# Side-chain replacements in a nanobody against an HPF/RaiA family protein

A binder for this site had to cover a few hydrophobic side chains lying among interspersed acids and bases, where a charge that suits one residue can repel its neighbor. The site, a β-sheet face with an adjoining helix and loops, belongs to the HPF/RaiA family ribosome-associated protein of a Planctomycetota bacterium. No binder was made or assayed, and all structures and outcomes were computed.

Target sequence: MQIQINSPQIQLPDALREFIERNTTEHLGHHAGMLTRIEVHLSDTNANKGGVDKRCLMEARPRGMDPLVAEHEATEFKEAFKGALDKLQRVLEKRFGKLSARERGLTE

Starting nanobody: QVQLVESGGGLVQAGGSLRLSCAASGSGGKMILAGWYRQAPGKQREVVATSTSAGDTDYADSVKGRFTISRDNDKNTVDLQMNNLKPEDTADYYCRARFKFGDEPLKEYWGQGTQVTVSS

This is the structural model for those sequences.
């Protein structure tokens, strides 16, 4: 699964980049066949010098469909990413219909 | 290229309702994410509600059950129905949208805002 991380005005620490790539793969990887890529956009919203000013926008790019998107703002980039990832996971599950095969003991 | 124009703001008594409307003008793009933000004097701008072209919606906890976001993809509009308004809802309300132009990353646009005042 291709993951693109864009942080144009932010030096992204290697540890955070690895965290983003690992968690995106772990939580969304089972949708990889439906997607051409996932984009992760990190930005500082410059809102009044403090408080909640970090934003993460995640875009899943399905084949032949409009992007599915989620975003979250937080005081730190790690939390902004986790919030966006949780939202996008729910969007993808809703859109692509994930069976709870583990809970039922059967995969069709 | 894209202009967002808000309307529907004004003065309303507590417990009342307003409907904000945002219309996008311009050509060549598809509105993927749209939403409403607000900023009260001296406070940070906060998200109120968002809607995607896939029909997903999200609301701030402070407005759940009172506000409803809706969009019309044919007209490129996004509306916010605000019911049971409270004085703490007083703010400038801003329309925001992200547009798809081909395979490029989404582009963000903001409106100039509309004032909502809720009197007790």
């Amino acid at each position: 699964m291709q993951i693109q991380i864009n942080s144009p005005q932010i030096q992204l620490p290697d540890a955070l980049r690895e965290f983003i790539e690992r968690n995106t793969t772990e939580h969304l990887g089972h949708h990889a066949g439906m997607l051409t890529r996932i984009e992760v956009h990190l930005s500082d919203t410059n809102a009044n010098k403090g408080g909640v000013d970090k934003r993460c926008l995640m875009e899943a790019r399905p084949r032949g469909m409009d992007p599915l998107v989620a975003e979250h703002e937080a005081t730190e980039f790690k939390e902004a990413f986790k919030g966006a990832l949780d939202k996008l996971q729910r969007v993808l599950e809703k859109r692509f219909g994930k069976l709870s095969a583990r809970e039922r003991g059967l995969t069709e | 290229q894209v202009q967002l124009v808000e309307s529907g703001g004004g003065l309303v008594q507590a417990g009342g309702s307003l409907r904000l409307s945002c219309a996008a003008s311009g050509s060549g793009g598809k509105m993927i994410l749209a939403g409403w933000y607000r900023q009260a004097p001296g406070k940070q701008r906060e998200v109120v509600a968002t809607s995607t072209s896939a029909g997903d919606t999200d609301y701030a906890d402070s407005v759940k059950g009172r506000f409803t976001i809706s969009r019309d993809n044919d007209k490129n509009t996004v509306d916010l129905q605000m019911n049971n308004l409270k004085p703490e809802d007083t703010a400038d309300y801003y329309c925001r949208a992200r547009f798809k132009f081909g395979d490029e990353p989404l582009k963000e646009y903001w409106g100039q805002g509309t004032q909502v005042t809720v009197s007790s």

Numbering is sequential along each chain, and residues belong to the binder unless assigned to the target. In the starting model, CDR1 lay against target D66, V69 and E71, CDR2 reached the target helix at K87, V91 and K94, and CDR3 crossed target R55, L57, E59 and R61. Each mutant was built from and compared with the incumbent, the best design up to that point.

## 1. L33T+R98K

L33 in CDR1 rested on target V69 and E71. R98 in CDR3 covered target L57 and paired with target E71, close to the like charge of target R55. As a variant of the incumbent, L33T+R98K was predicted to be a far weaker binder. It could not be placed reliably on the target and was dropped. Lost hydrophobic surface and altered charge geometry were both plausible causes.

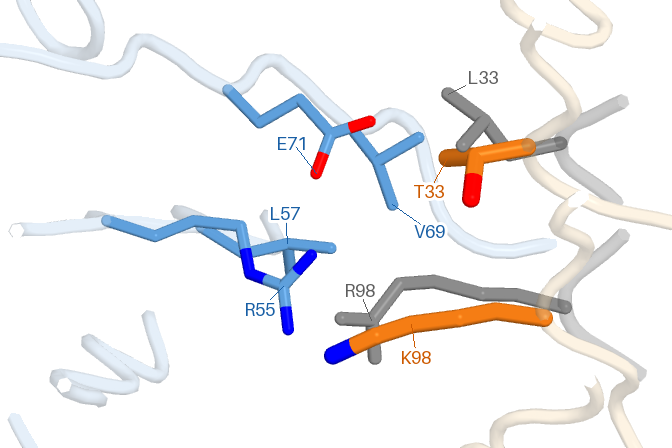
L33T and R98K near target R55, L57, V69 and E71, with old side chains gray, new ones orange and target residues blue. In every panel, a dashed line is a polar contact in that particular model; some don't hold up in repeat predictions, and the text doesn't count them.

## 2. D56E+R98Y

D56 in CDR2 touched target V91 and formed a salt bridge with target K94, while R98 lay among target R55, L57 and E71. Modelling of D56E+R98Y indicated improved binding, and it became the incumbent. Y98 covered target L57 and E71 and hydrogen-bonded to the latter, probably preserving arginine's role without repelling target R55. E56 still touched target V91 but lost its salt bridge, and the G55 backbone bonded to target K94. Target R61 lost its pairing with D103 and now lay near K100. Neither replacement could be credited alone.

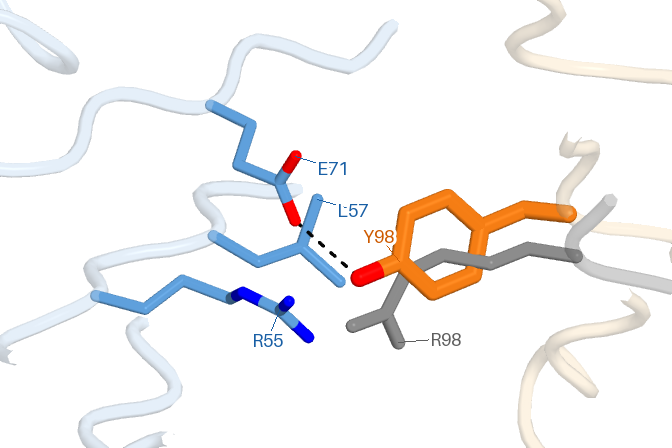
R98Y with target R55, L57 and E71.

## 3. I32F+Y98F

I32 in CDR1 contacted target V69, and Y98 engaged target L57 and E71. Taken as a pair, I32F+Y98F appeared in the model to disfavor binding strongly and was not kept. No dependable complex emerged. Phenylalanine lacks the hydroxyl for bonding to target E71, and a ring at position 32 may also have crowded the interface.

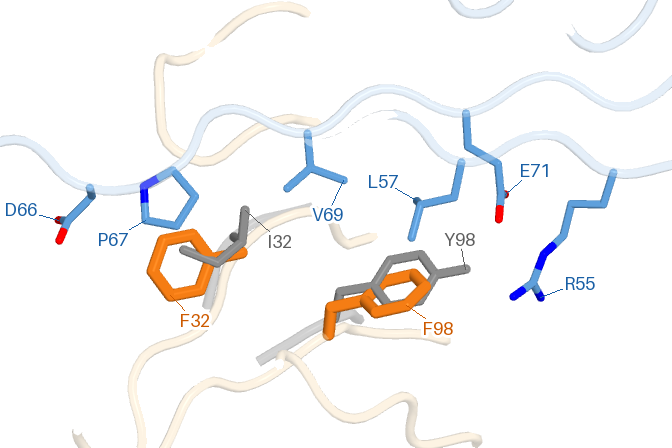
I32F and Y98F with target R55, L57, D66, P67, V69 and E71.

## 4. D58R+L106R

D58 in CDR2 paired with target K87, and L106 in CDR3 lay against target E59. The predicted change in binding was a large decrease, so the incumbent stood. The new contacts were uncertain, but R58 would bring a positive charge toward a lysine, and R106 would add another to a sheet already bearing several arginines.

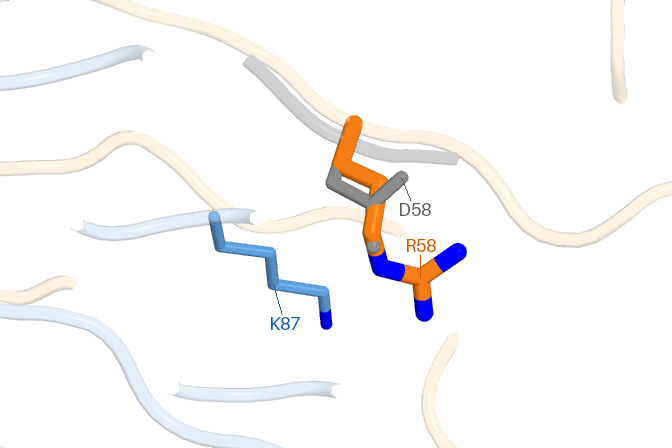
D58R, superimposed on the incumbent's pose, with target K87.

## 5. L33I+R96Y

L33 sat on the target sheet at V69, and R96 in CDR3 paired with target E71 near target R55. Relative to the incumbent, this mutant was predicted to bind far more weakly and was discarded. Its orientation was unresolved. Losing the salt bridge may have outweighed any relief of repulsion, or β-branched isoleucine may have fitted poorly.

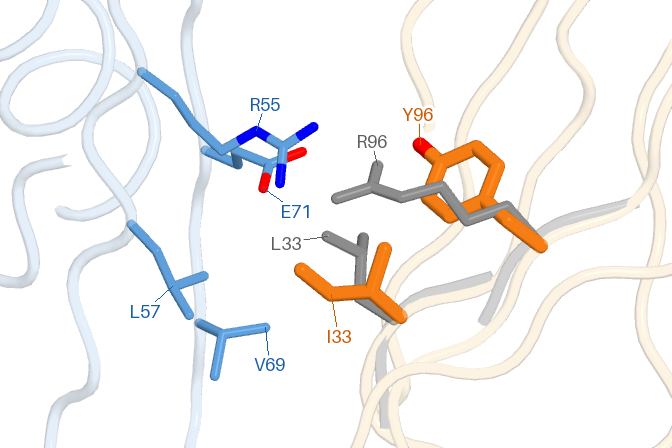
L33I and R96Y, superimposed on the incumbent's pose, with target R55, L57, V69 and E71.

## 6. K100S+P105R

In CDR3, K100 touched target P67 near the like charge of target R61, whereas P105 had no consistent partner. The calculation for K100S+P105R returned improved binding, and both replacements were carried forward. S100 only grazed target P67, R105 only grazed target R61, and the G55 bond to target K94 disappeared. Removing the lysine may have eased repulsion, but R105 brought its own positive charge, so the contacts did not fully explain the gain.

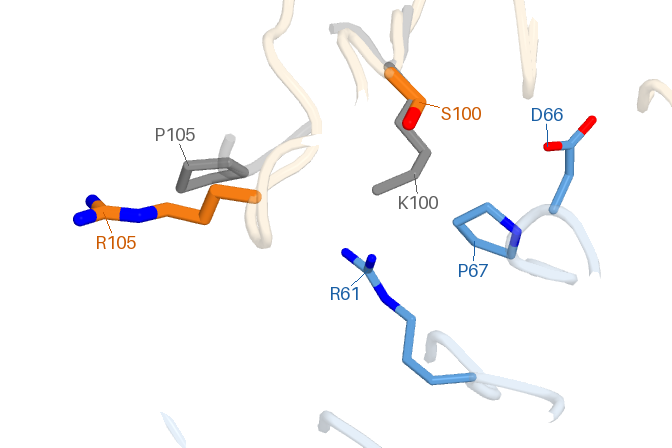
K100S and P105R with target R61, D66 and P67.

## 7. L33V+E56Y

L33 covered target V69, and E56 leaned on target V91. Together, the replacements appeared highly unfavorable to predicted binding and were set aside. No trustworthy arrangement was obtained. Valine may have been too short to reach the sheet, or tyrosine a poor substitute for an acid beside the basic helix.

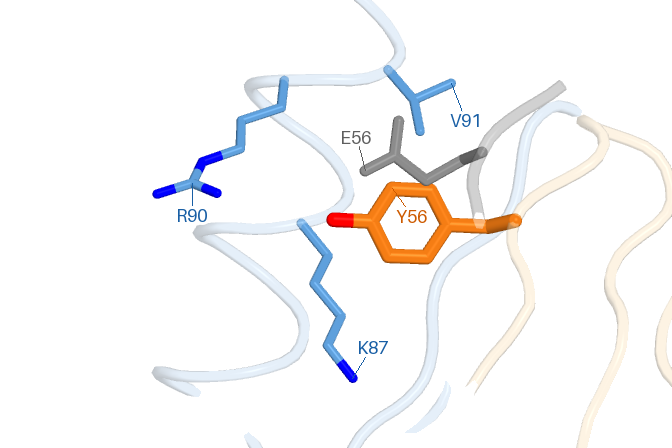
E56Y with target K87, R90 and V91.

## 8. Y98W+E104W

Y98 contacted target L57 and E71, and E104 in CDR3 made a backbone hydrogen bond to target R61. Computed binding fell sharply, leaving the incumbent in place. The mutant had no well-defined binding mode. Tryptophan cannot reproduce the position of tyrosine's hydroxyl, and either bulky ring could have distorted CDR3.

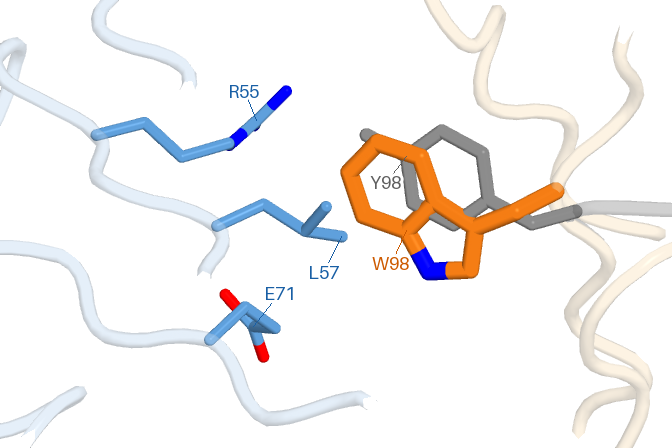
Y98W with target R55, L57 and E71.

## 9. K30H+Y98K

K30 in CDR1 formed a salt bridge with target D66, and Y98 spanned target L57 and E71. This variant of the incumbent was predicted to be a much weaker binder and was rejected. Its contacts could not be assigned. Lysine at position 98 removed the ring and presumably restored repulsion with target R55, although a contribution from H30 was not excluded.

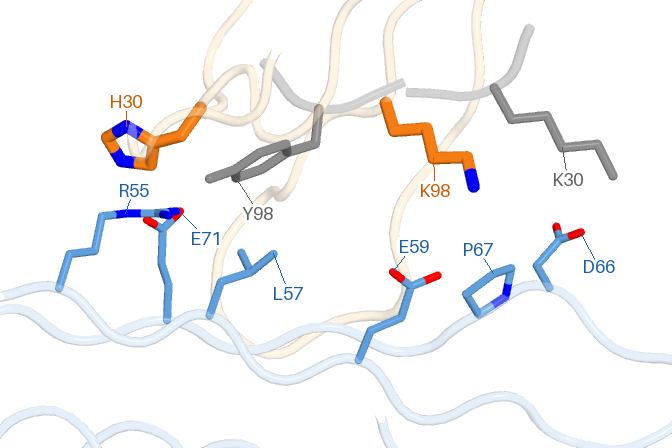
K30H and Y98K with target R55, L57, E59, D66, P67 and E71.

## 10. G55W+Y98A

G55 in CDR2 had no persistent contact, while Y98 lay on target L57 and bonded to target E71. Modelling showed severely impaired binding, and the incumbent was retained. Neither W55 nor A98 engaged the target steadily. R96 lost its salt bridge to target E71 and settled against target R55, and E56 left target V91. The tyrosine may therefore have supported neighboring contacts, though W55 could also have disturbed them.

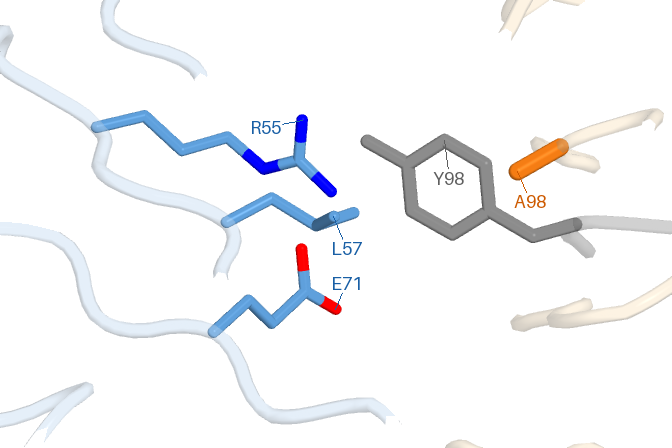
Y98A with target R55, L57 and E71.

## 11. L33G+G55Y

L33 rested on target V69, and G55 lacked a regular partner. In combination, L33G+G55Y appeared to disfavor modelled binding heavily and was not adopted. G33 scarcely reached target V69, and Y55 found no lasting contact. New packing arose between I32 and target P67, T50 and target E71, and S53 and target L68, suggesting a shift that did not make up for the missing leucine.

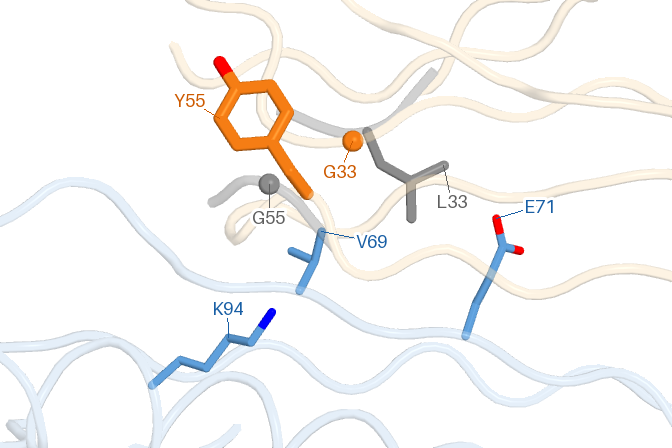
L33G and G55Y with target V69, E71 and K94.

## 12. S53W+E108D

S53 in CDR2 brushed target P67, and E108 in CDR3 paired with target R55. The predicted effect was a large loss of binding, and the mutant was dropped. It could not be positioned with confidence. Tryptophan may not have fitted the serine's space, or the shorter aspartate may have fallen short of the arginine.

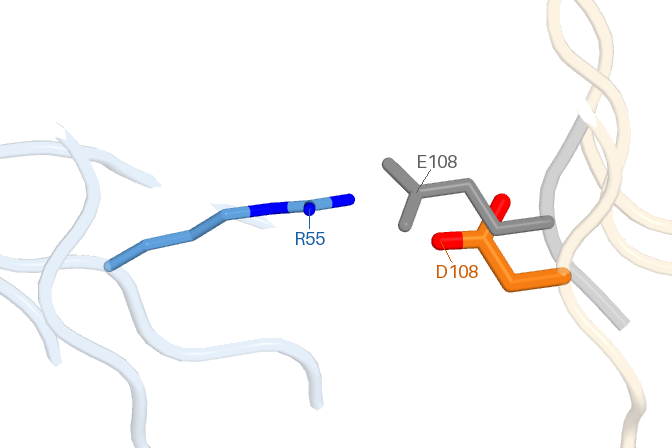
E108D with target R55.

## 13. E56K+E104G

E56 touched target V91, and E104 held target R61 through a backbone bond. Compared with the incumbent, E56K+E104G was expected to bind far more weakly and was not kept. Its bound geometry remained undetermined. K56 would approach the like charge of target K94, while glycine could have loosened CDR3.

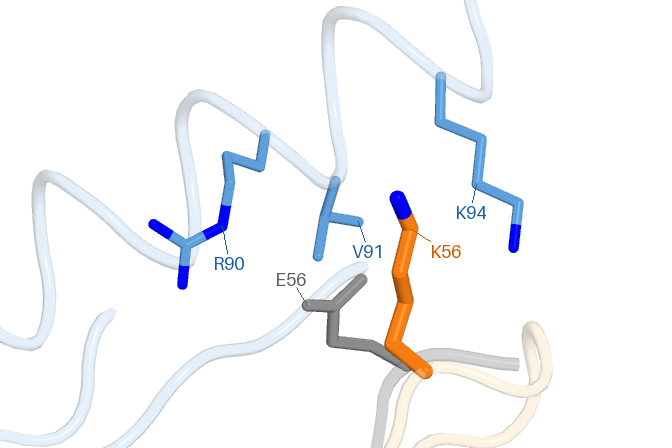
E56K, superimposed on the incumbent's pose, with target R90, V91 and K94.

## 14. L106V+E108Y

L106 lay against target E59, and E108 formed a salt bridge with target R55. The model gave greatly impaired binding, so the incumbent remained. No reliable complex was available for inspection. Valine's shorter reach and the loss of the acidic partner for target R55 were both possible causes.

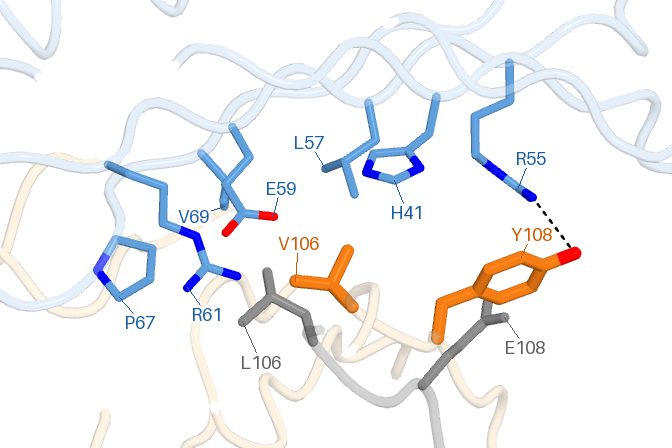
L106V and E108Y with target H41, R55, L57, E59, R61, P67 and V69.

## 15. F99L+D103G

In CDR3, F99 made no sustained contact, and D103 only skimmed target R61. Taken together, F99L+D103G appeared to favor predicted binding and became the incumbent. L99 and G103 were as peripheral as their predecessors, but E104 gained a salt bridge with target R37, L106 reached target P67, and framework Y37 hydrogen-bonded to target E73. The benefit was probably indirect, with one or both replacements letting the loop seat differently.

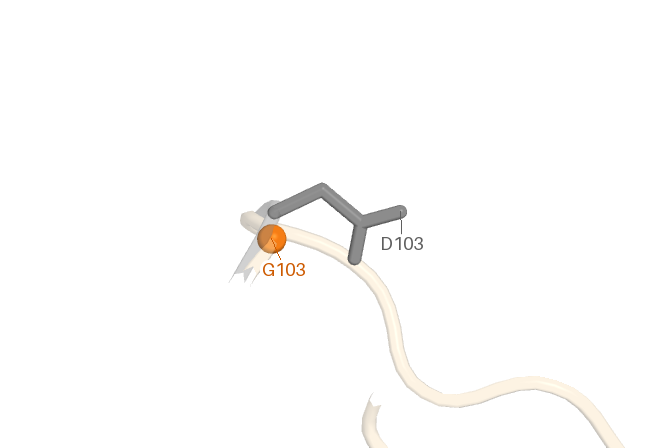
D103G, with no target residue near enough to be drawn.

## 16. I32G+E104Q

I32 covered target D66 and V69, while E104 paired with target R37 and kept its backbone bond to target R61. The computed change in binding was a steep decrease, and the mutant was discarded. Its placement was uncertain. Glycine removed a packing side chain and glutamine removed a charge, either of which could account for the loss.

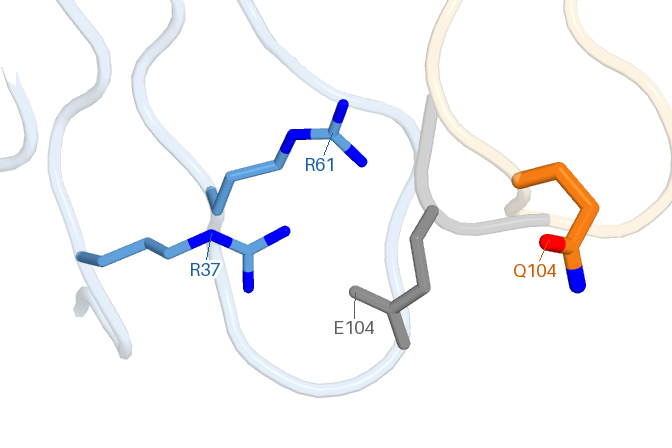
E104Q, superimposed on the incumbent's pose, with target R37 and R61.

## 17. K30H+E108Q

K30 and E108 formed salt bridges with target D66 and R55, respectively. The mutant was predicted to be about as effective a binder as the incumbent, which was retained. H30 and Q108 hydrogen-bonded to the same partners, suggesting that polar side chains of suitable reach could stand in for these charges.

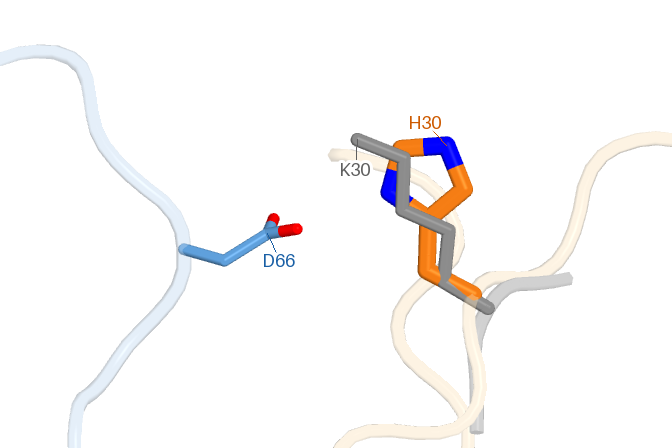
K30H with target D66.

## 18. D58R+L106I

D58 paired with target K87, and L106 covered target E59 and P67. Modelling indicated drastically impaired binding, and neither replacement was kept. No credible bound structure was found. Repulsion between R58 and target K87 would fit both this result and mutant 4, but L106 was also replaced each time.

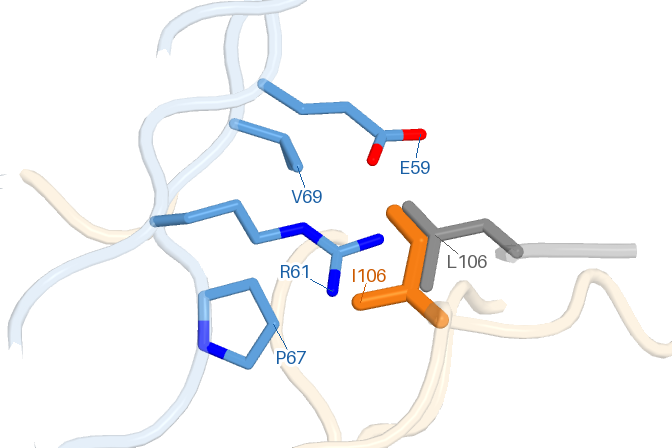
L106I with target E59, R61, P67 and V69.

## The final design and the preferences of the site

The best design was mutant 15, which carried D56E+R98Y+F99L+K100S+D103G+P105R. It was predicted to bind far better than the starting nanobody, and its interface was modelled with moderate confidence.

Final sequence: QVQLVESGGGLVQAGGSLRLSCAASGSGGKMILAGWYRQAPGKQREVVATSTSAGETDYADSVKGRFTISRDNDKNTVDLQMNNLKPEDTADYYCRAYLSFGGERLKEYWGQGTQVTVSS

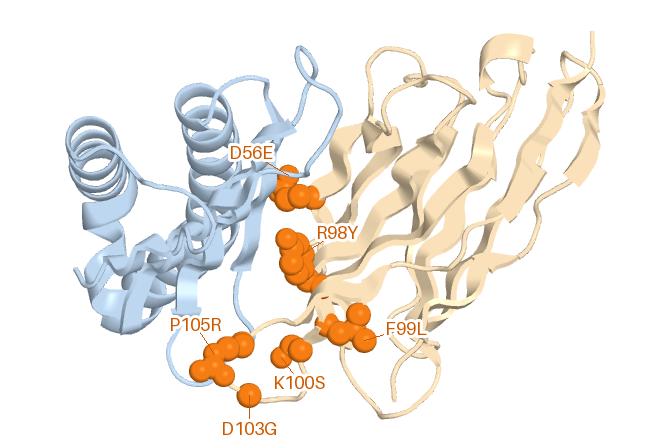
The final complex, with the target pale blue, the binder pale orange and side chains that differ from the start as orange spheres.

Because replacements always came in pairs, preferences at single positions remained inferences. On the sheet, the predictions favored tyrosine at 98, which covered target L57 and bonded to target E71 without adding charge beside target R55, together with R96 as a salt-bridge partner for target E71. They also favored aliphatic packing by I32 and L33 on target V69, alongside T52, and by L106 on target E59 and P67.

Around this center, the predictions favored acids facing the target's bases: E56 at target K94 and against target V91, D58 at target K87, and E104 at target R37. Positions 30 and 108 appeared to accept either a salt bridge or a hydrogen bond to target D66 and R55. Framework Y37 and Q44 added hydrogen bonds to target E73 and V52, and smaller residues at 99, 100 and 103 accompanied predicted gains.

The predictions disfavored mutants that replaced Y98, exchanged L33 or L106 even for similar side chains, removed the acid at 104, put positive charges opposite the basic helix, or introduced large aromatic rings at 53 or 55.